# Minibinder mutations against a Eubacteriales N-terminal domain-containing protein

A valine on a β-strand of the target lies where a strand, a helix and a loop of the binder converge. The target is an N-terminal domain-containing protein from Eubacteriales, and the binder has 81 residues.

Target sequence: MTNEMIIFNERIRLMNEGILEGTGNRIVVEDVEGNKLELDEPEEIHTFLGWKKLGYSVMKGQKAISKLVIWKHVIKKAKSENEEDDEKMFQKLAFFFKASQVEPLKEQKGV

Starting binder: SESPMERGRRIYRRYLRAAEEGNPEDMVPSEAEVASMSDADARALALVNGLNPSDYSNKQIRKILLHLAGDDDIVVDDDDD

Predicted starting complex, target first:
């Protein structure tokens, strides 16, 4: 299961629990039986660093709404063209936050 | 004596608590903190986060530590030693 699917399944679960809202964007997903289901796309969630890349910082006092084990990929670039890059994969617990828990970074990208 | 895993858990506890308590300044190690860590501390912190530190140089370990809390791929160069 890819990180995108791990995170998307969690977004669905959180929306069903009332923790995330729908975005108003209708999407179609396929269940395990091959049935197509239409649903409101849940809000995005990101790690602290994920939000920071988007120009936002998690506000003080805001706790992660989800803890997910995700895949981390580390790529070591080969020194020469005769060698292949080395990729290692491992699992790591990651902490996720929703948009209402973040504020714009003041200095770089606004308020 | 303290094993590398025990050392790593001790160092990691701060960052883990920050995520659970909502202390954004402590959620990830800063560049300055990573640079000031001993090689043993940096390798232990990498180990507790699931990395095999024997695969990487000290410089590569420090670069990895800055990105472990995120969700992007991490790229290091062999020539960055």
């Amino acid at each position: 299961m890819t990180n995108e699917m791990i995170i998307f399944n969690e977004r669905i679960r959180l929306m069903n629990e009332g923790i995330l809202e729908g975005t108003g964007n209708r999407i179609v997903v396929e269940d395990v039986e091959g049935n197509k289901l239409e649903l409101d796309e849940p809000e995005e969630i990101h790690t602290f660093l994920g939000w920071k890349k988007l120009g936002y910082s998690v506000m003080k006092g805001q706790k992660a709404i989800s803890k997910l084990v995700i895949w981390k990929h580390v790529i070591k670039k080969a020194k020469s063209e005769n060698e292949e890059d080395d990729e290692k994969m491992f699992q790591k617990l990651a902490f996720f936050f929703k948009a209402s828990q973040v504020e714009p970074l003041k200095e770089q990208k606004g308020v | 004596s303290e094993s590398p895993m025990e050392r790593g858990r001790r160092i990691y506890r701060r960052y883990l608590r920050a995520a659970e308590e909502g202390n954004p300044e402590d959620m990830v190690p800063s560049e300055a903190e990573v640079a000031s860590m001993s090689d043993a501390d940096a390798r232990a912190l990498a180990l507790v986060n699931g990395l095999n530190p024997s695969d990487y140089s000290n410089k590569q370990i420090r670069k990895i530590l800055l990105h472990l809390a995120g969700d992007d791929d991490i790229v290091v160069d062999d020539d960055d030693d």

All structures and effects described here are computed rather than measured, and real binding may differ.

That valine, target Val74, belongs to the strand that pairs with binder residues 74–76. Elsewhere the binder rests on target Phe48, Leu49, Phe90 and Phe95, among numerous lysines. Each design is a single mutation of the incumbent, the best design so far.

## D73N

Binder Asp73, just before the paired strand, lies against target His73 and Ile75. Its replacement by asparagine is predicted to be neutral, and the starting design remains the incumbent. Asn73 touches only the histidine, suggesting that neither the charge nor the Ile75 contact matters much.

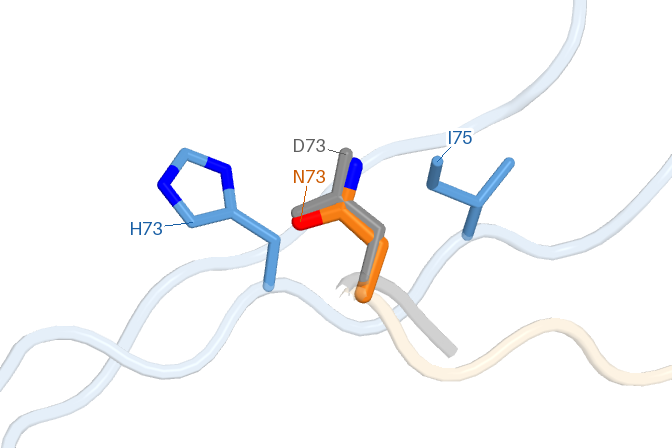
D73N beside target His73 and Ile75, with the old side chain gray, the new one orange and target residues blue. Throughout, dashed lines are the polar contacts of just the one model drawn; the text goes by what most predictions agree on, which may be fewer bonds.

## V76L

Binder Val76 forms backbone hydrogen bonds with target Ile75 and Lys77 and rests against Lys76. With leucine, predicted affinity is essentially unchanged, so valine stays. Leu76 preserves these interactions and also reaches target Val74; the extra bulk seems tolerated but unrewarded.

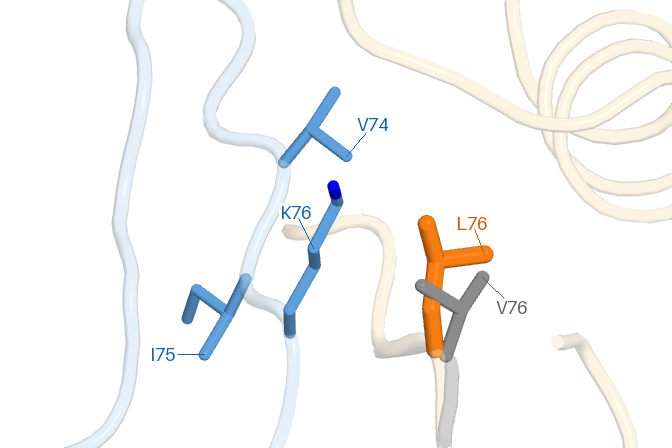
V76L with target Val74, Ile75 and Lys76.

## I74S

Binder Ile74 pairs through its backbone with target His73 and Ile75, while its side chain covers Val74. Serine is predicted to diminish binding severely and is rejected. No reliable bound arrangement emerges. A small polar residue probably sacrifices both the hydrophobic contact and isoleucine's preference for strands.

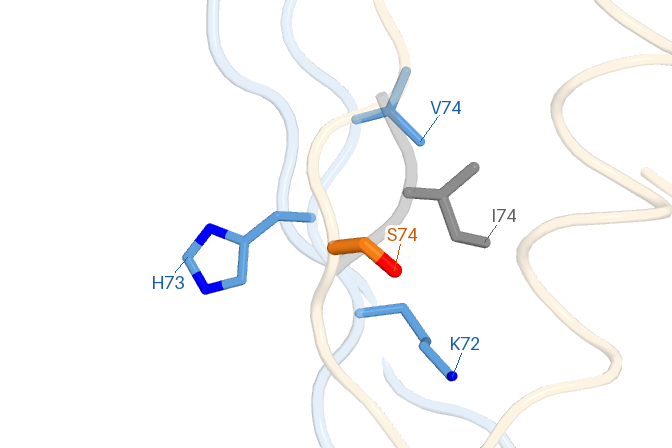
I74S with target Lys72, His73 and Val74.

## V76A

Alanine replaces binder Val76, which pairs with target Ile75 and Lys77 and contacts Lys76. Predicted affinity decreases sharply, and the incumbent stands. Ala76 retains only the backbone bond to Ile75, and binder Val75 loses contact with that residue. Since leucine is tolerated, a sizeable nonpolar side chain appears necessary to hold this end of the strand down.

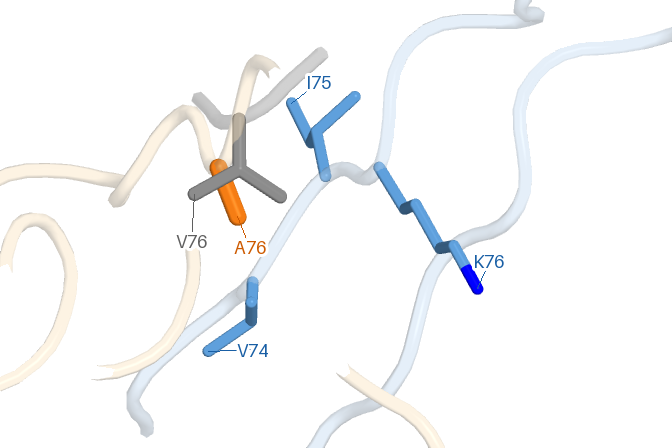
V76A with target Val74, Ile75 and Lys76.

## A19W

Binder Ala19, in the first helix, touches target Phe95. Tryptophan performs about as well in silico and is not adopted. Trp19 still meets Phe95, and its backbone hydrogen-bonds with target Ala64. There is evidently room for a large ring, but little to gain from one.

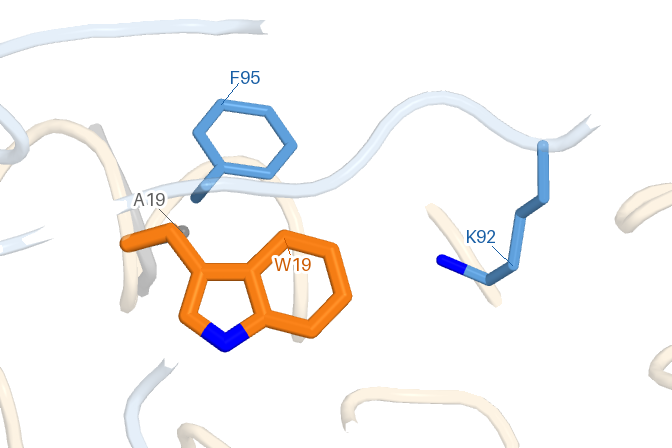
A19W with target Lys92 and Phe95.

## I74R

Arginine replaces binder Ile74, the strand residue lying over target Val74. The mutation is predicted to be strongly deleterious and is discarded. As with serine, the complex cannot be modelled with confidence. Small and long polar residues both fare poorly, pointing to a need for hydrophobic character; nearby target lysines may also repel arginine.

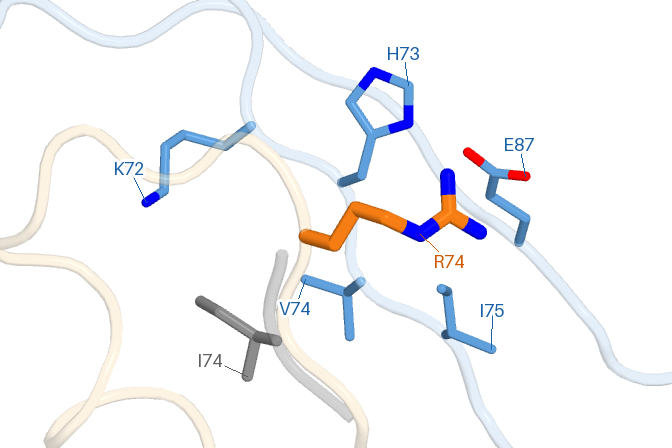
I74R laid onto the earlier design's pose, with target Lys72, His73, Val74, Ile75 and Glu87.

## H67D

Binder His67, in the fourth helix, hydrogen-bonds through its backbone to target Lys72. The aspartate variant underperforms in silico, so histidine is kept. Asp67 only grazes Lys72, and binder Met27 and Val28 leave target Phe48, although new contacts form nearby. Aspartate, a poor helix former, may shift the backbone and thereby the binder's seating.

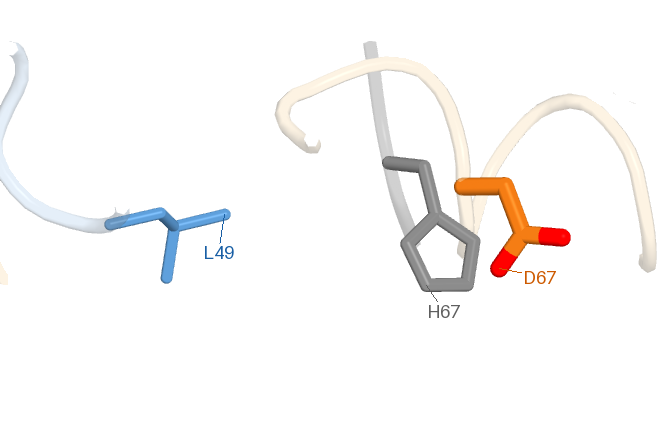
H67D with target Leu49.

## D78Q

Binder Asp78, in the acidic tail, lies against target Lys79. Glutamine is predicted to leave binding much the same and is not retained. Gln78 touches target Lys76 as well as Lys79, and binder Asp79 gains a backbone hydrogen bond to the latter. Neighboring aspartates plausibly make this one charge dispensable.

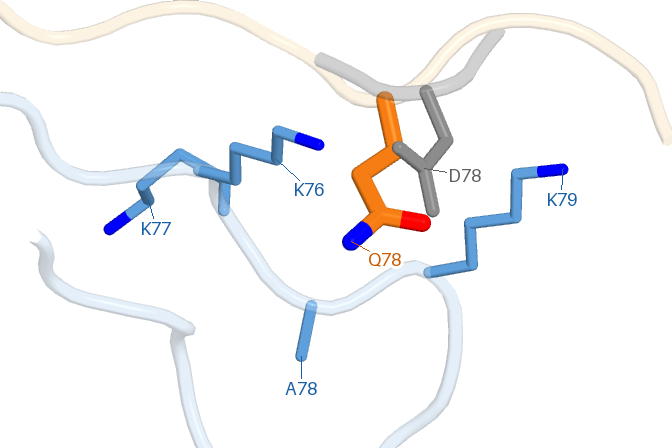
D78Q with target Lys76, Lys77, Ala78 and Lys79.

## L66F

Binder Leu66, in the fourth helix, makes only marginal contact with target Leu49. Phenylalanine causes a large decrease in predicted affinity, leaving the incumbent in place. Phe66 is equally peripheral, so its own contacts do not explain the result. Binder Met27, Val28 and Asn49 lose contacts with target Phe48, Leu49 and Lys92, respectively, perhaps because the ring disturbs the binder's internal packing.

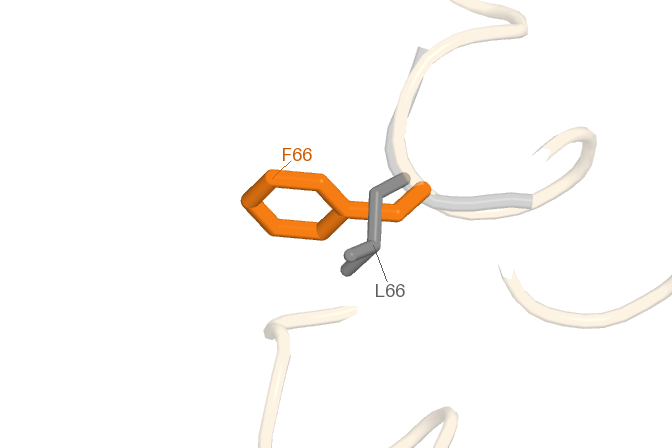
L66F, with no target residue close enough to be drawn.

## L51E

Binder Leu51 sits in a loop against target Phe90. Glutamate is predicted to diminish binding greatly and is set aside. The variant has no dependable modelled pose. Burying a carboxylate against an aromatic ring is likely costly, even on a lysine-rich surface.

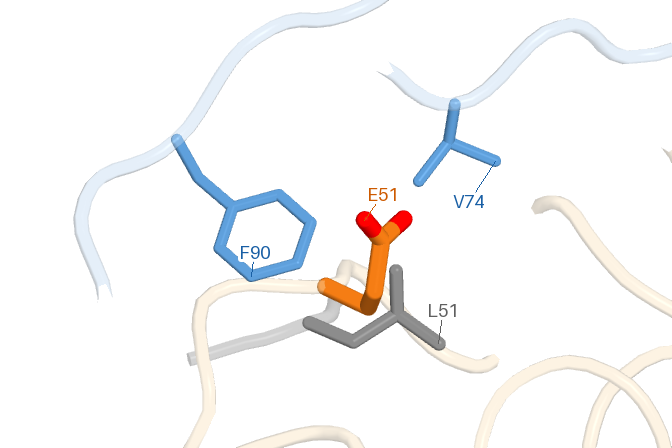
L51E with target Val74 and Phe90.

## D71E

Binder Asp71, in the loop preceding the strand, brushes target Thr47, Gly50, Ile70 and Lys72. Glutamate is predicted to boost binding, and this design becomes the incumbent. Glu71 lies against target His46 and Thr47, hydrogen-bonding to both side chains and to the Thr47 backbone. The additional methylene apparently brings the carboxylate within reach of these partners.

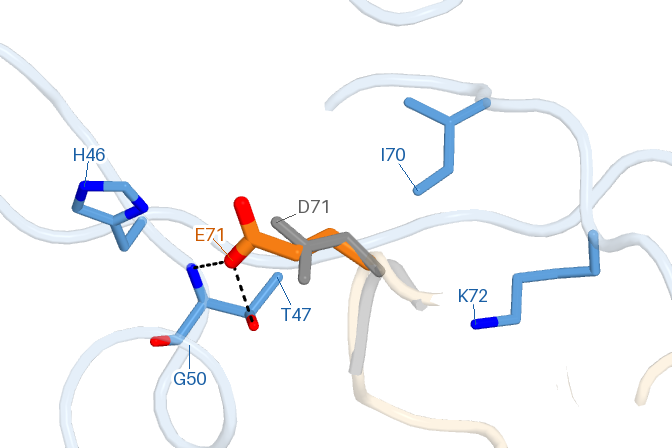
D71E with target His46, Thr47, Gly50, Ile70 and Lys72.

## A69D

In the new incumbent, binder Ala69 makes only glancing contact with target Thr47, Leu49 and Lys92. Aspartate is predicted to be beneficial and is carried forward alongside D71E. Asp69 hydrogen-bonds to the backbone of target Phe48 and Leu49 and rests on Leu49, while its own backbone bonds to Thr47. Phe48 and Leu49 begin a helix, where free amide groups suit a carboxylate. This capping probably outweighs the loss of binder Glu71's contacts with the Thr47 side chain.

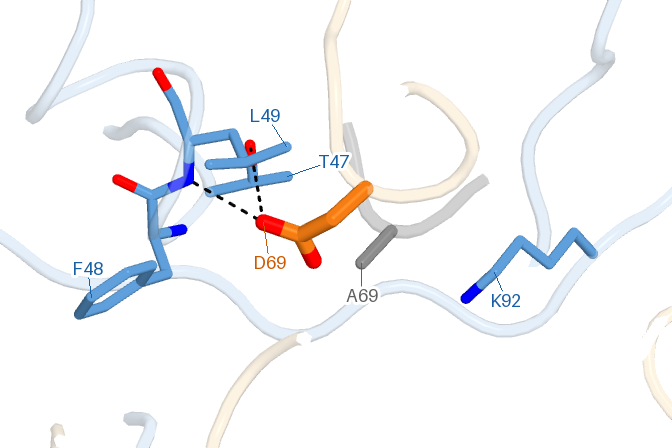
A69D with target Thr47, Phe48, Leu49 and Lys92.

## P24L

Binder Pro24, in the loop after the first helix, contacts target Lys60. The leucine variant underperforms by a wide margin in silico, and proline stays. Leu24 meets target Phe48, Val58 and Met59, but binder Ala19 loses a backbone bond with target Ala64, and binder Val28 leaves target Leu49. Proline's rigidity may position the loop in a way that added hydrophobic contact cannot replace.

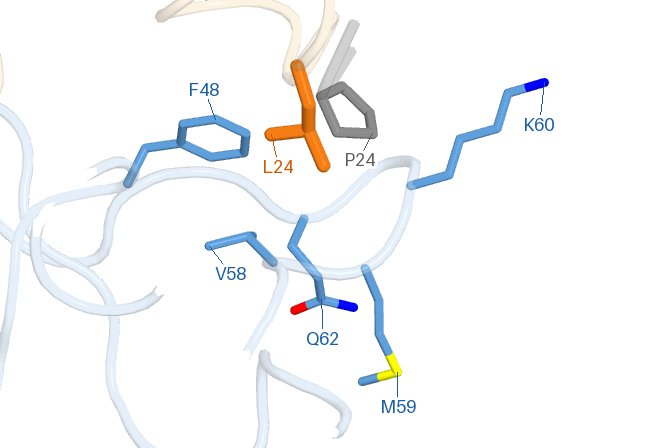
P24L with target Phe48, Val58, Met59, Lys60 and Gln62.

## E71D

Binder Glu71 now hydrogen-bonds to target His46 and the Thr47 backbone and touches Gly50. Reverting it to aspartate is predicted to be neutral, and the incumbent keeps glutamate. Asp71 only skims these residues. The longer side chain's earlier advantage seems to depend on context, possibly fading once binder Asp69 anchors the same region.

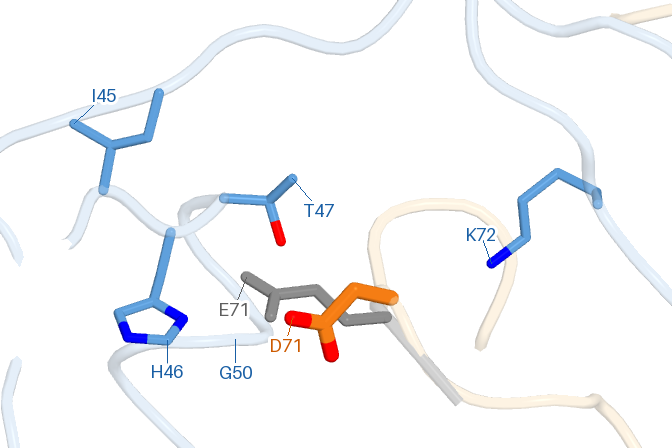
E71D with target Ile45, His46, Thr47, Gly50 and Lys72.

## Y56Q

Binder Tyr56 reaches from a loop to target Val74 and Lys76. With glutamine, predicted affinity decreases, so the mutation is dropped. Gln56 makes only faint contact with target Lys88, and binder Asp55 trades its backbone bond to Lys76 for a salt bridge with Lys88. The polar gain apparently does not replace the ring's cover over the target strand.

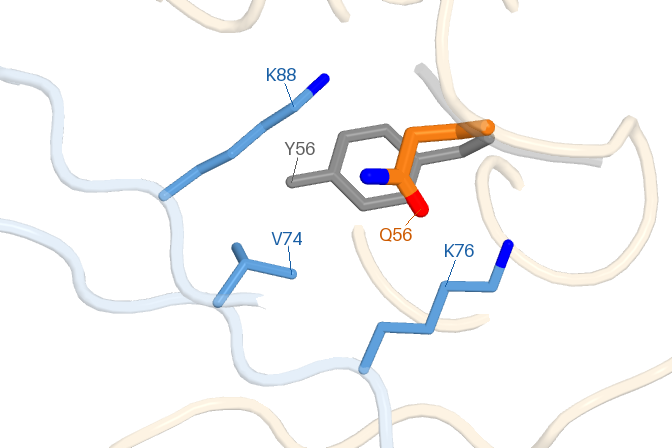
Y56Q with target Val74, Lys76 and Lys88.

## N49Q

In the incumbent, binder Asn49 of the third helix is scarcely in contact with target Phe90, Gln91 and Lys92. The glutamine variant outperforms it in silico and takes its place. Gln49 settles against Lys92, and binder Pro24 gains contact with target Met59. Greater reach and a stronger helical preference may both contribute.

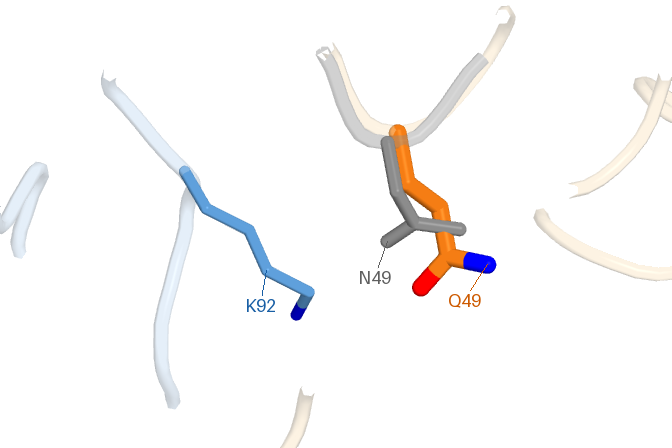
N49Q with target Lys92.

## E20K

Binder Glu20, in the first helix, forms a salt bridge with target Lys67 and touches Phe95. Reversing the charge has no appreciable effect on predicted affinity, and glutamate is retained. Lys20 keeps the Phe95 contact despite lying near the like-charged Lys67, suggesting that the salt bridge contributes little.

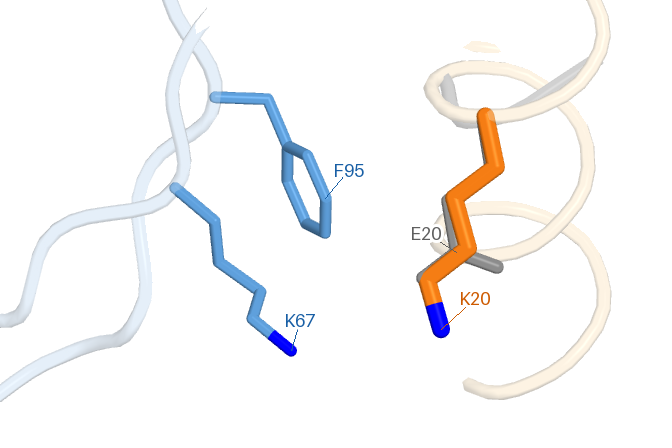
E20K with target Lys67 and Phe95.

## The final design

The best design overall combines N49Q, A69D and D71E. Its interface is modelled with confidence, and it is predicted to bind far better than the starting design.

Final binder: SESPMERGRRIYRRYLRAAEEGNPEDMVPSEAEVASMSDADARALALVQGLNPSDYSNKQIRKILLHLDGEDDIVVDDDDD

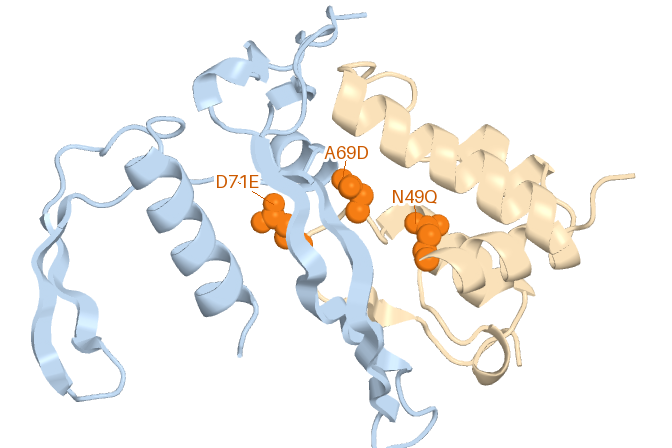
The final complex, with the target pale blue, the binder pale orange and side chains that differ from the start as orange spheres.

## What the target wants from a binder

The predictions favor a binder strand paired with target residues 73–77 and supported by nonpolar side chains: isoleucine at binder position 74, and valine or leucine at 76. Binder Tyr56 adds cover over target Val74, and binder Leu51 covers target Phe90.

They also favor aspartate at binder position 69, capping the target helix that begins at Phe48, and glutamine at 49, reaching target Lys92. Glutamate at binder position 71 helps in silico, although aspartate does about as well once Asp69 is present. Binder positions 19, 20, 73 and 78 tolerate the substitutions tried, including charge changes beside target lysines.

The changes to avoid, according to the predictions, are polar or charged residues at binder positions 51 and 74, glutamine at 56 and alanine at 76. Binder Pro24, Leu66 and His67 are also best preserved, probably because they maintain the shape that presents the interface.